Changing a minibinder against a Myxococcia VOC domain-containing protein

The target is a VOC domain-containing protein from Myxococcia: MSSELFDRLGLGPIDQVSYVVENIDRALPNYEALFGPFDVSQNELPDCTIRGQAADCTLKMAIAHSGSMEIELIEVIEGETTHTEHLRAHGEGLHHVRFRVDDIDAKLPELQAEGFETLLYKRFSPEIAFAYVQTPDAIGGSVIELLQL

The starting binder is: MRRELTEEEKELLKEAAKNREPDSYSKQKGEYLEFYLKFDGPDGRKYVAKVLQSPDGNIVDVYIIFIP

Folding the sequences together gives this model.
């Protein structure tokens, strides 16, 4: 495996697989059967940028671990996001995989030049931010997450 | 709804918060300052905490958030 492929895009290995569901409490018995126990939390996410517009959302989340891989379920409690778009277009299922980045604000323009489109962005601090990005059609047009943490 | 911290996590949070200065993403909430910080948990994983801090520097409220 060539390390130059990862260096070209500056993206390391994935560390999260995330599903969107309509209702976490209803989904958990099935997902726990596959992935083990989840910890559940709900976060308000004010001041996101969603498709270039300022917006707020509230997400309920469940997290389990499969070795070093984080398994996540997301339920949108309030707001319109890429998750609500996914539910309307495809129903419940796999929403994104996640990469870590050192500097998300430097990386996003580089990816945009390669045909990736930023769908959602939230910065919590100088050190902590994430974004959902749509991949180009040549790579399937699915969503990935970038996390600066 | 929020996740409760263990005592071990609280101790790690105190250490992670030591010498932290407010930044432009800290928000004034009444007399308190609200901000986010990261820390390594005892399980070796990285976490994010939302912190509410009083003017004397004490942490008044803190809980783990999940990053979607």

All structures and binding effects here are model predictions, not experimental measurements.

Trial 1. The change is I67R, near the binder's C-terminus, where Ile67 packs against target Phe124 and Phe130. Predicted affinity is lower, so the starting design remains the running best. Arg67 forms a salt bridge with target Asp39 but leaves both rings, and binder Pro68 loses target Leu59. The charge pair probably cannot repay the lost hydrophobic packing.

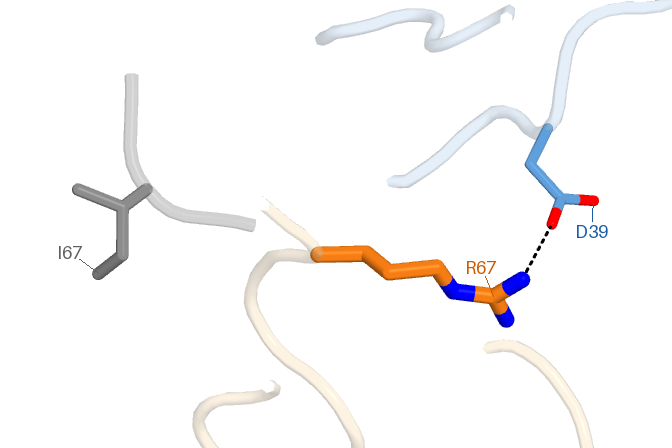
I67R beside target Asp39, with the old binder laid onto the new pose, the old side chain gray, the new one orange and target residues blue. Only one of the repeated predictions is pictured each time, with dashes for its possible hydrogen bonds; the discussion ignores those that don't recur across predictions.

Trial 2. E15A replaces a glutamate in the binder's helix that has no steady target contact. The variant ranks better and becomes the running best. Ala15 makes no steady contact either, but binder Met1 gains a backbone hydrogen bond with target Gln42, and binder Ile67 reaches target Leu147. The benefit is presumably indirect, perhaps reflecting alanine's preference for helices.

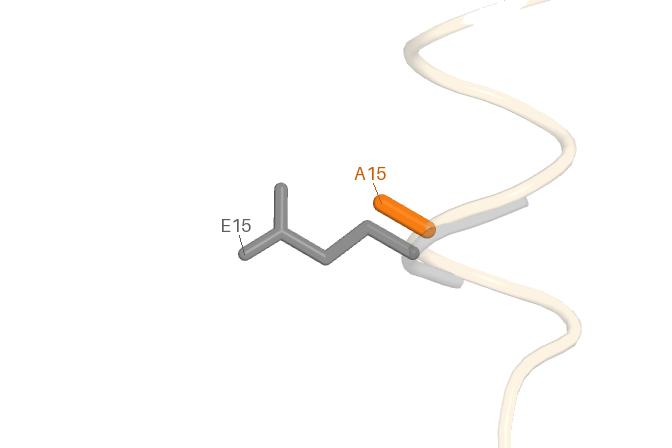
E15A, with no target residue near enough to draw.

Trial 3. R2K, Y36H and L37I come together. Binder Arg2 grazes target Ser41, while in the second strand Tyr36 packs on target Phe124 and Leu37 brushes target Ile128. The modelled interaction gets weaker. The new side chains keep much the same partners, but Met1's bond to target Gln42 disappears, as does some C-terminal packing. No single change can be blamed.

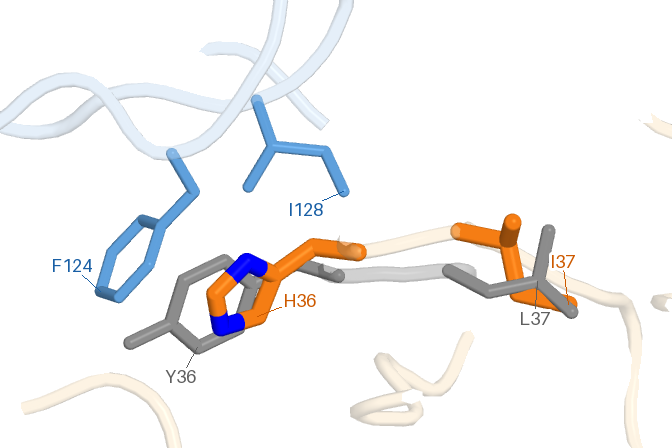
Y36H and L37I with target Phe124 and Ile128.

Trial 4. F66Y adds a hydroxyl to a binder ring that lies against target Asp39, Val40, Ser41, Met61 and Ile63, with a backbone hydrogen bond to target Asn43. It underperforms the running best in silico. Tyr66 hydrogen-bonds to Asp39 but loses Val40, and binder Met1 lets go of target Gln42. The site seems to fit phenylalanine closely, so the hydroxyl may disturb more than it adds.

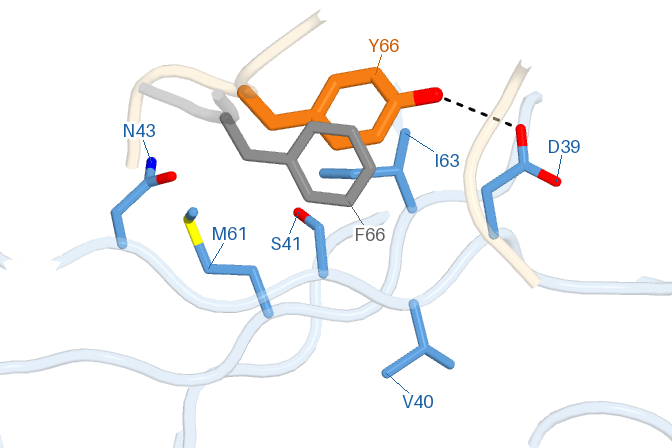
F66Y among target Asp39, Val40, Ser41, Asn43, Met61 and Ile63.

Trial 5. This trial combines Y25L, Y36E and P68G. Binder Tyr25 rests on target Arg123 through Pro126, and Tyr36 on target Phe124. The terminal Pro68 packs against target Leu45, Leu59, Met61 and Phe130, its backbone hydrogen-bonding to target His96 and Tyr132. Predicted binding is far weaker. No reliable bound arrangement emerges, so new contacts cannot be described. Removing all these rings plausibly costs too much packing, though their shares are unknown.

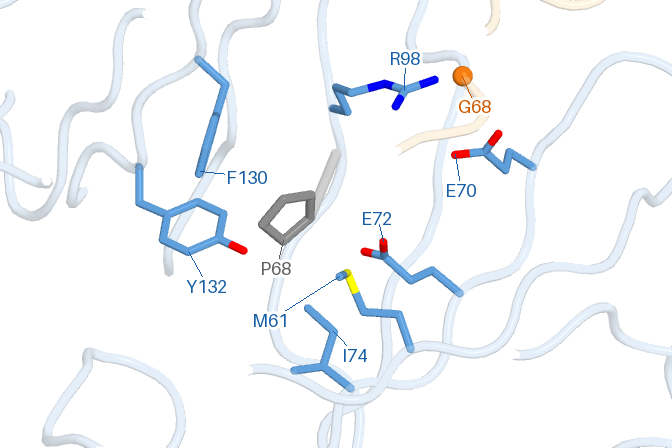
P68G, with the variant laid onto the earlier design's pose, near target Met61, Ile74, Phe130 and Tyr132.

Trial 6. The changes are R3K, D23P and P68L. Binder Arg3 has a salt bridge with target Asp39 and a backbone hydrogen bond to target Ser41, Asp23 touches target Pro126, and Pro68 sits in its hydrophobic pocket. The variant ranks far worse. The binder shifts: Lys3 only skims the target, Pro23 has no steady partner, and Leu68 lies outside the pocket on target Leu149. Losing the terminal anchor is a likely contributor, but it is not isolated here.

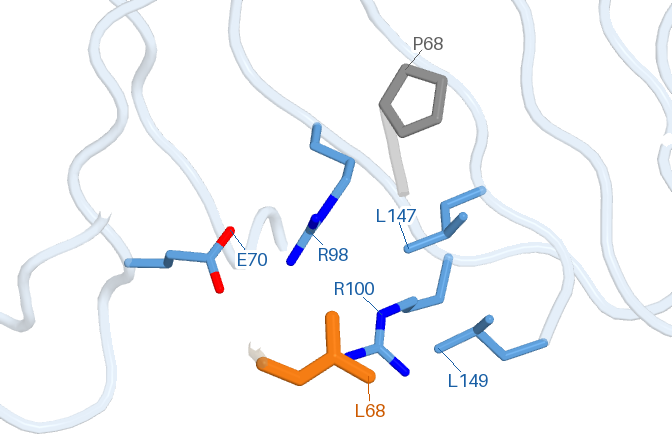
P68L near target Arg98, Leu147 and Leu149, with the old binder laid onto the new pose.

Trial 7. M1T alters the binder's first residue, which pairs backbone to backbone with target Gln42. Predicted affinity falls. Thr1 pairs with target Val40 instead, suggesting that the N-terminus has slipped along the target strand into a less favorable register.

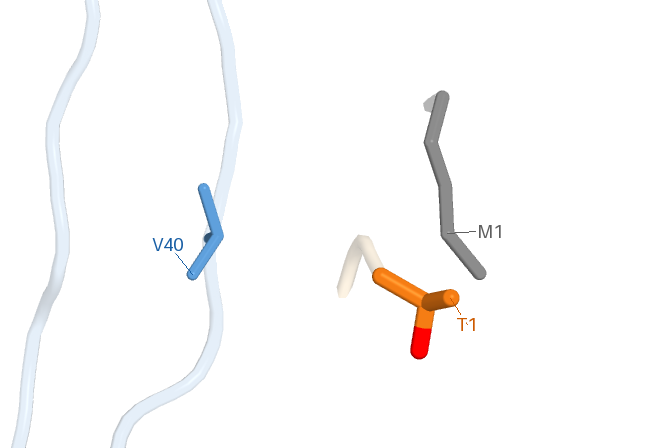
M1T beside target Val40, with the old binder laid onto the new pose.

Trial 8. I67V trims a carbon from the binder side chain that touches target Phe124, Phe130 and Leu147. The modelled interaction gets much weaker. Val67 keeps Phe130 and Leu147 but misses Phe124, and binder Lys27 ends up near the like-charged target Lys122. Together with the arginine result, this suggests a need for a nonpolar side chain long enough to span both rings.

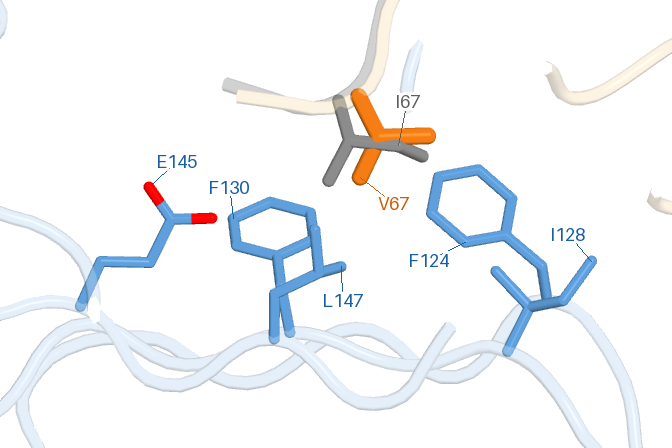
I67V with target Phe124, Ile128, Phe130, Glu145 and Leu147.

Trial 9. R2M removes the charge from binder Arg2, which only grazes target Ser41. The variant underperforms by a wide margin in silico. Met2 lightly touches target Val40 and Ser41, while neighboring Met1 loses its bond to target Gln42. Arginine may help position the N-terminus, but its own contacts do not explain so large a drop.

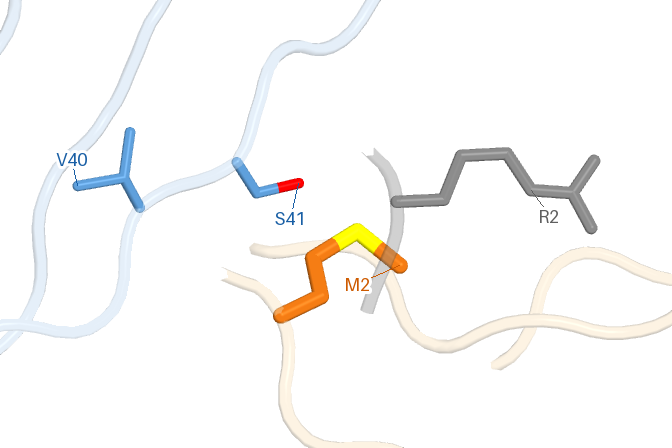
R2M near target Val40 and Ser41, with the old binder laid onto the new pose.

Trial 10. R3Q puts a neutral amide in place of the binder arginine that engages target Asp39 and Ser41. Predicted binding is much weaker. Gln3 has no steady target contact, and binder Met1 also releases target Gln42. Arginine's reach and charge probably help hold this end against the target strand.

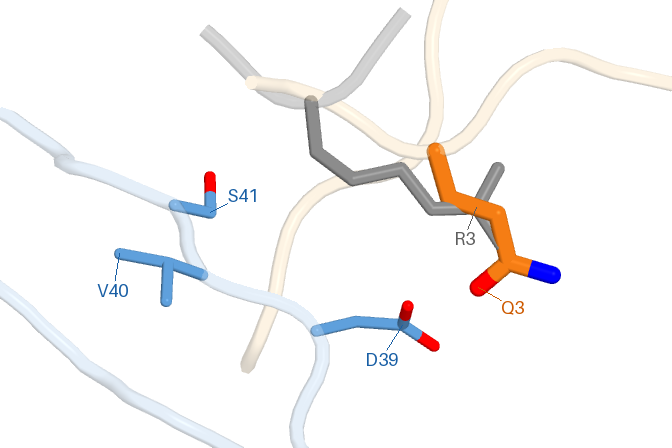
R3Q with target Asp39, Val40 and Ser41.

Trial 11. R3K returns, now with R45N and K46N in the binder's third strand. Arg3 holds target Asp39 and Ser41, Arg45 hydrogen-bonds to target His65 and the backbone of target Gly67, and Lys46 packs on target Leu149. This combination ranks far worse. Asn46 keeps Leu149 and adds a hydrogen bond to target Arg100, but Lys3 and Asn45 barely reach Asp39 and His65, respectively. Either lost arginine could be responsible, and positive charge alone does not appear to preserve the contacts at position 3.

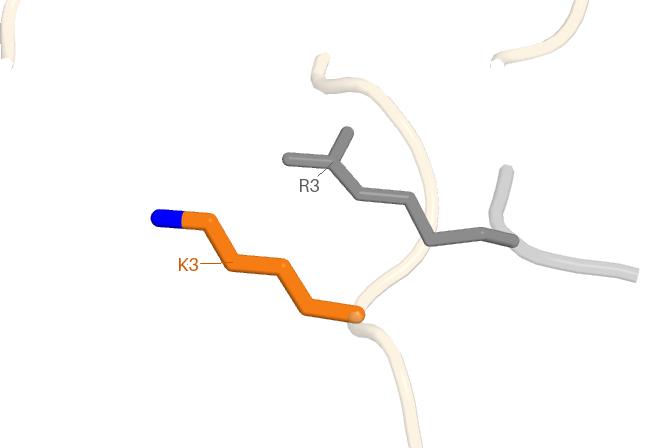
R3K, with the old binder laid onto the new pose and no target residue near enough to draw.

Trial 12. D23N, Y25H and S26D all fall in one binder loop. Asp23 touches target Pro126, Tyr25 covers target Arg123 through Pro126, and Ser26 has no steady partner. Predicted affinity is higher, and these changes join E15A in the running best. Asn23 keeps Pro126, His25 retains its partners except target Phe124, and Asp26 makes no steady contact. The contacts do not explain the gain. A better-settled loop is possible, but no one change can take the credit.

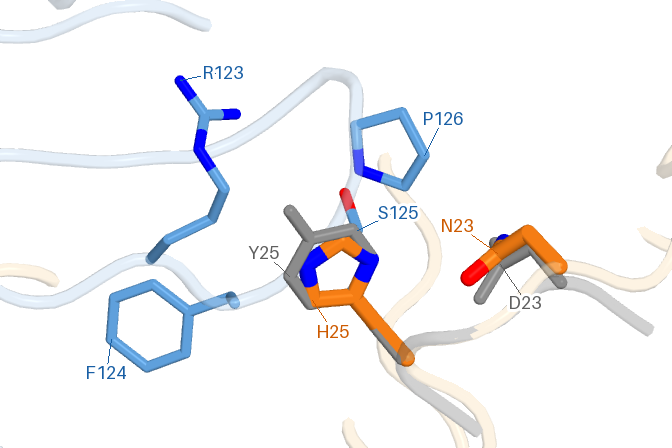
Y25H and D23N against target Arg123, Phe124, Ser125 and Pro126.

Trial 13. K10L, I59V and V62A affect the binder's helix, a loop and the fourth strand, all at positions without steady target contact. Predicted binding is about the same, and the changes are not kept. The replacements also stay off the target, which probably explains the tolerance. Binder Arg3 regains its salt bridge with target Asp39, absent from the running best, with no net benefit.

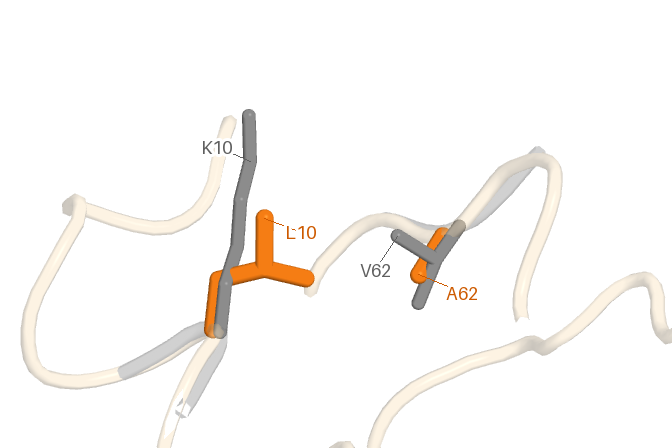
K10L and V62A, with no target residue near enough to draw.

Trial 14. I64P places proline in the binder's fourth strand, where Ile64 brushes target Ser41 and Asn43. The modelled interaction weakens. Pro64 only skims Ser41, and binder Met1 and Arg3 lose their backbone bonds to the target. Proline lacks an amide hydrogen and restricts the backbone, so it may distort the strand and unsettle the contacts around it.

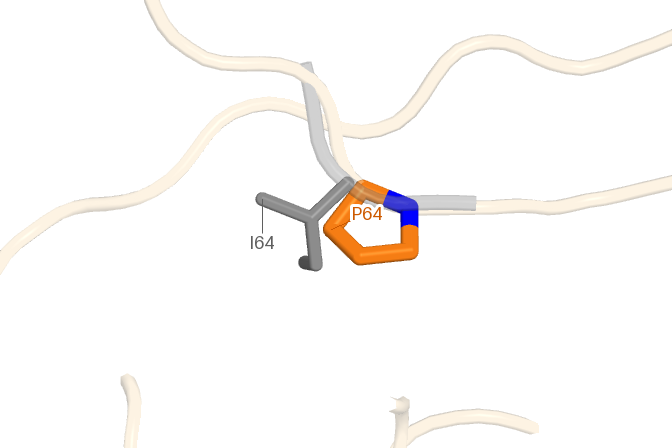
I64P, with no target residue near enough to draw.

Trial 15. The changes are R20H, K46I and I65V. Binder Arg20 has no steady partner, Lys46 packs on target Leu149, and Ile65 packs on target Asn43 and Phe124. The variant ranks about level with the running best, which stays. His20 remains off the target, Ile46 keeps Leu149, and Val65 merely grazes Asn43. Unless the effects cancel, position 46 needs no charge and position 65 tolerates trimming better than position 67.

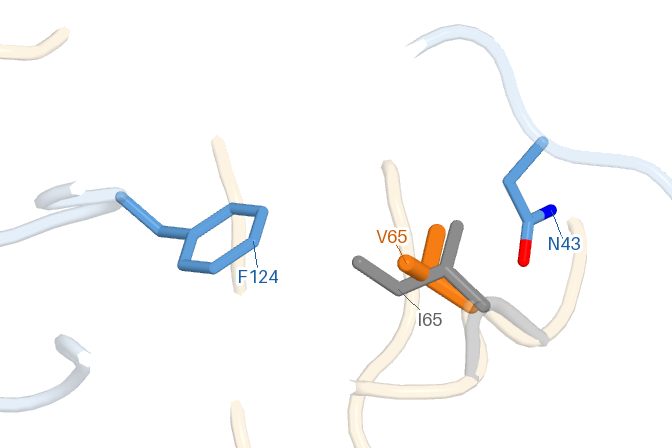
I65V with target Asn43 and Phe124.

Trial 16. P68H replaces the binder proline that packs on target Leu59, Met61 and Phe130 and makes backbone bonds to target His96 and Tyr132. Predicted affinity is far lower. The pose shifts, with His68 hydrogen-bonding to target Arg98 and Arg100 and resting on target Leu149. As with leucine, the terminus has left its pocket, which apparently suits proline's compact, rigid ring.

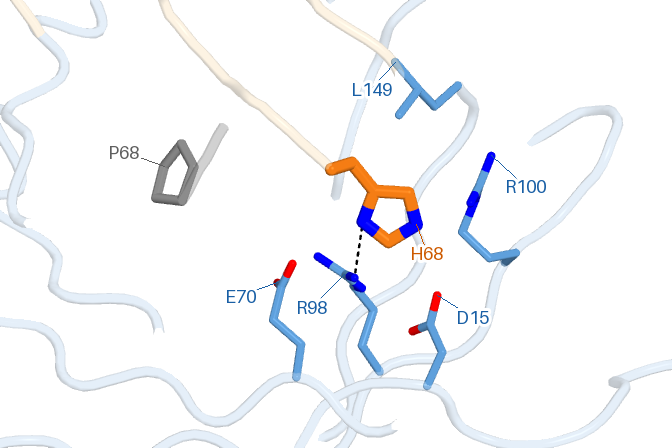
P68H near target Arg98, Arg100 and Leu149, with the old binder laid onto the new pose.

Trial 17. L37I is made alone, at a binder position that just brushes target Ile128. It performs about the same in silico and is not adopted. Ile37 keeps that light contact. This points to R2K or Y36H as the likelier cause of the drop in trial 3, although the background differs.

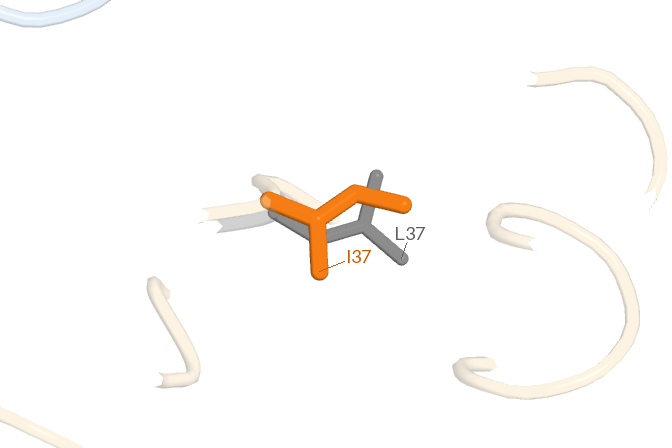
L37I, with no target residue near enough to draw.

Trial 18. M1Q, R2H and F66L alter both ends of the binder. Met1 packs on target Val40 and Lys60 and pairs with target Gln42, Arg2 grazes target Ser41, and Phe66 covers the patch around target Met61 and Ile63. Predicted binding is weaker. Gln1 keeps only the backbone pairing, His2 stays peripheral, and Leu66 loses target Asp39 and Val40, while binder Ile67 loses target Phe130. A poorer fit at position 66 is plausible, but the changes cannot be separated.

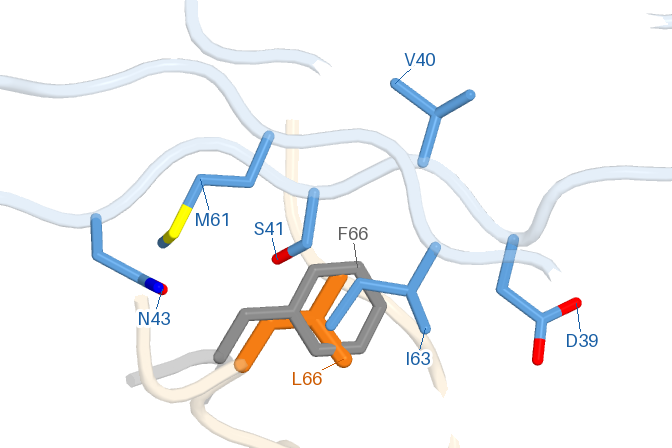
F66L among target Asp39, Val40, Ser41, Asn43, Met61 and Ile63.

Trial 19. M1E puts a charge on the binder residue that touches target Val40 and Lys60 and pairs with target Gln42. The modelled interaction is essentially unchanged, so Met1 stays. Glu1 loses Lys60 but keeps Val40 and the Gln42 pairing. Set beside threonine, this suggests that backbone register matters more here than methionine itself.

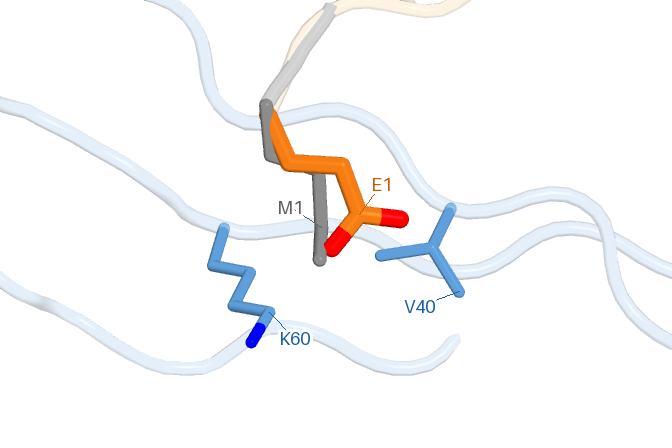
M1E with target Val40 and Lys60.

The overall best is the design from trial 12, carrying E15A, D23N, Y25H and S26D. It ranks far better than the start, and its interface is predicted with confidence: MRRELTEEEKELLKAAAKNREPNSHDKQKGEYLEFYLKFDGPDGRKYVAKVLQSPDGNIVDVYIIFIP

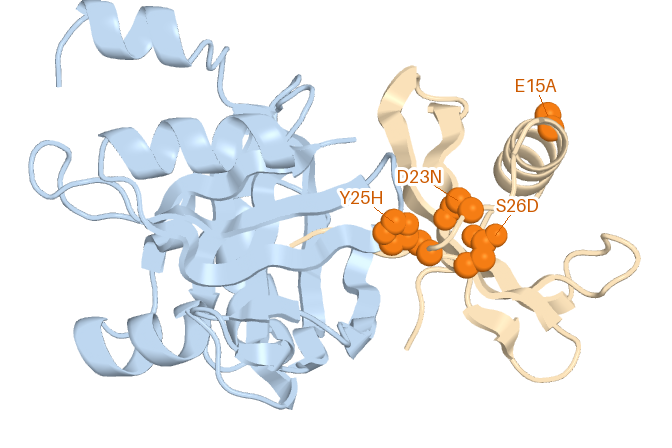
The final complex, with the target pale blue, the binder pale orange and the side chains that differ from the start as orange spheres.

Against this target, the predictions favor a closely fitted, nonpolar binder C-terminus. That means phenylalanine at 66 against target Met61 and Ile63, isoleucine at 67 spanning target Phe124 and Phe130, and a terminal proline packed by target Leu59, Met61 and Phe130, with its backbone bonded to target His96 and Tyr132. At the N-terminus, they favor arginines at 2 and 3 and backbone bonds to target Ser41 and Gln42, with some freedom in side chain 1.

Around that core, the best design has binder Asn23 and His25 on the target's Pro126 region, Tyr36 on target Phe124, Lys27 paired with target Asp47, and Arg45 on target His65, though none of these is tested alone. Alanine is favored at binder position 15, and positions 37, 46 and 65 appear to accept other aliphatic side chains. The predictions argue against shortening binder Ile67, replacing Pro68, putting proline at 64, or trading C-terminal packing for a new salt bridge or hydrogen bond.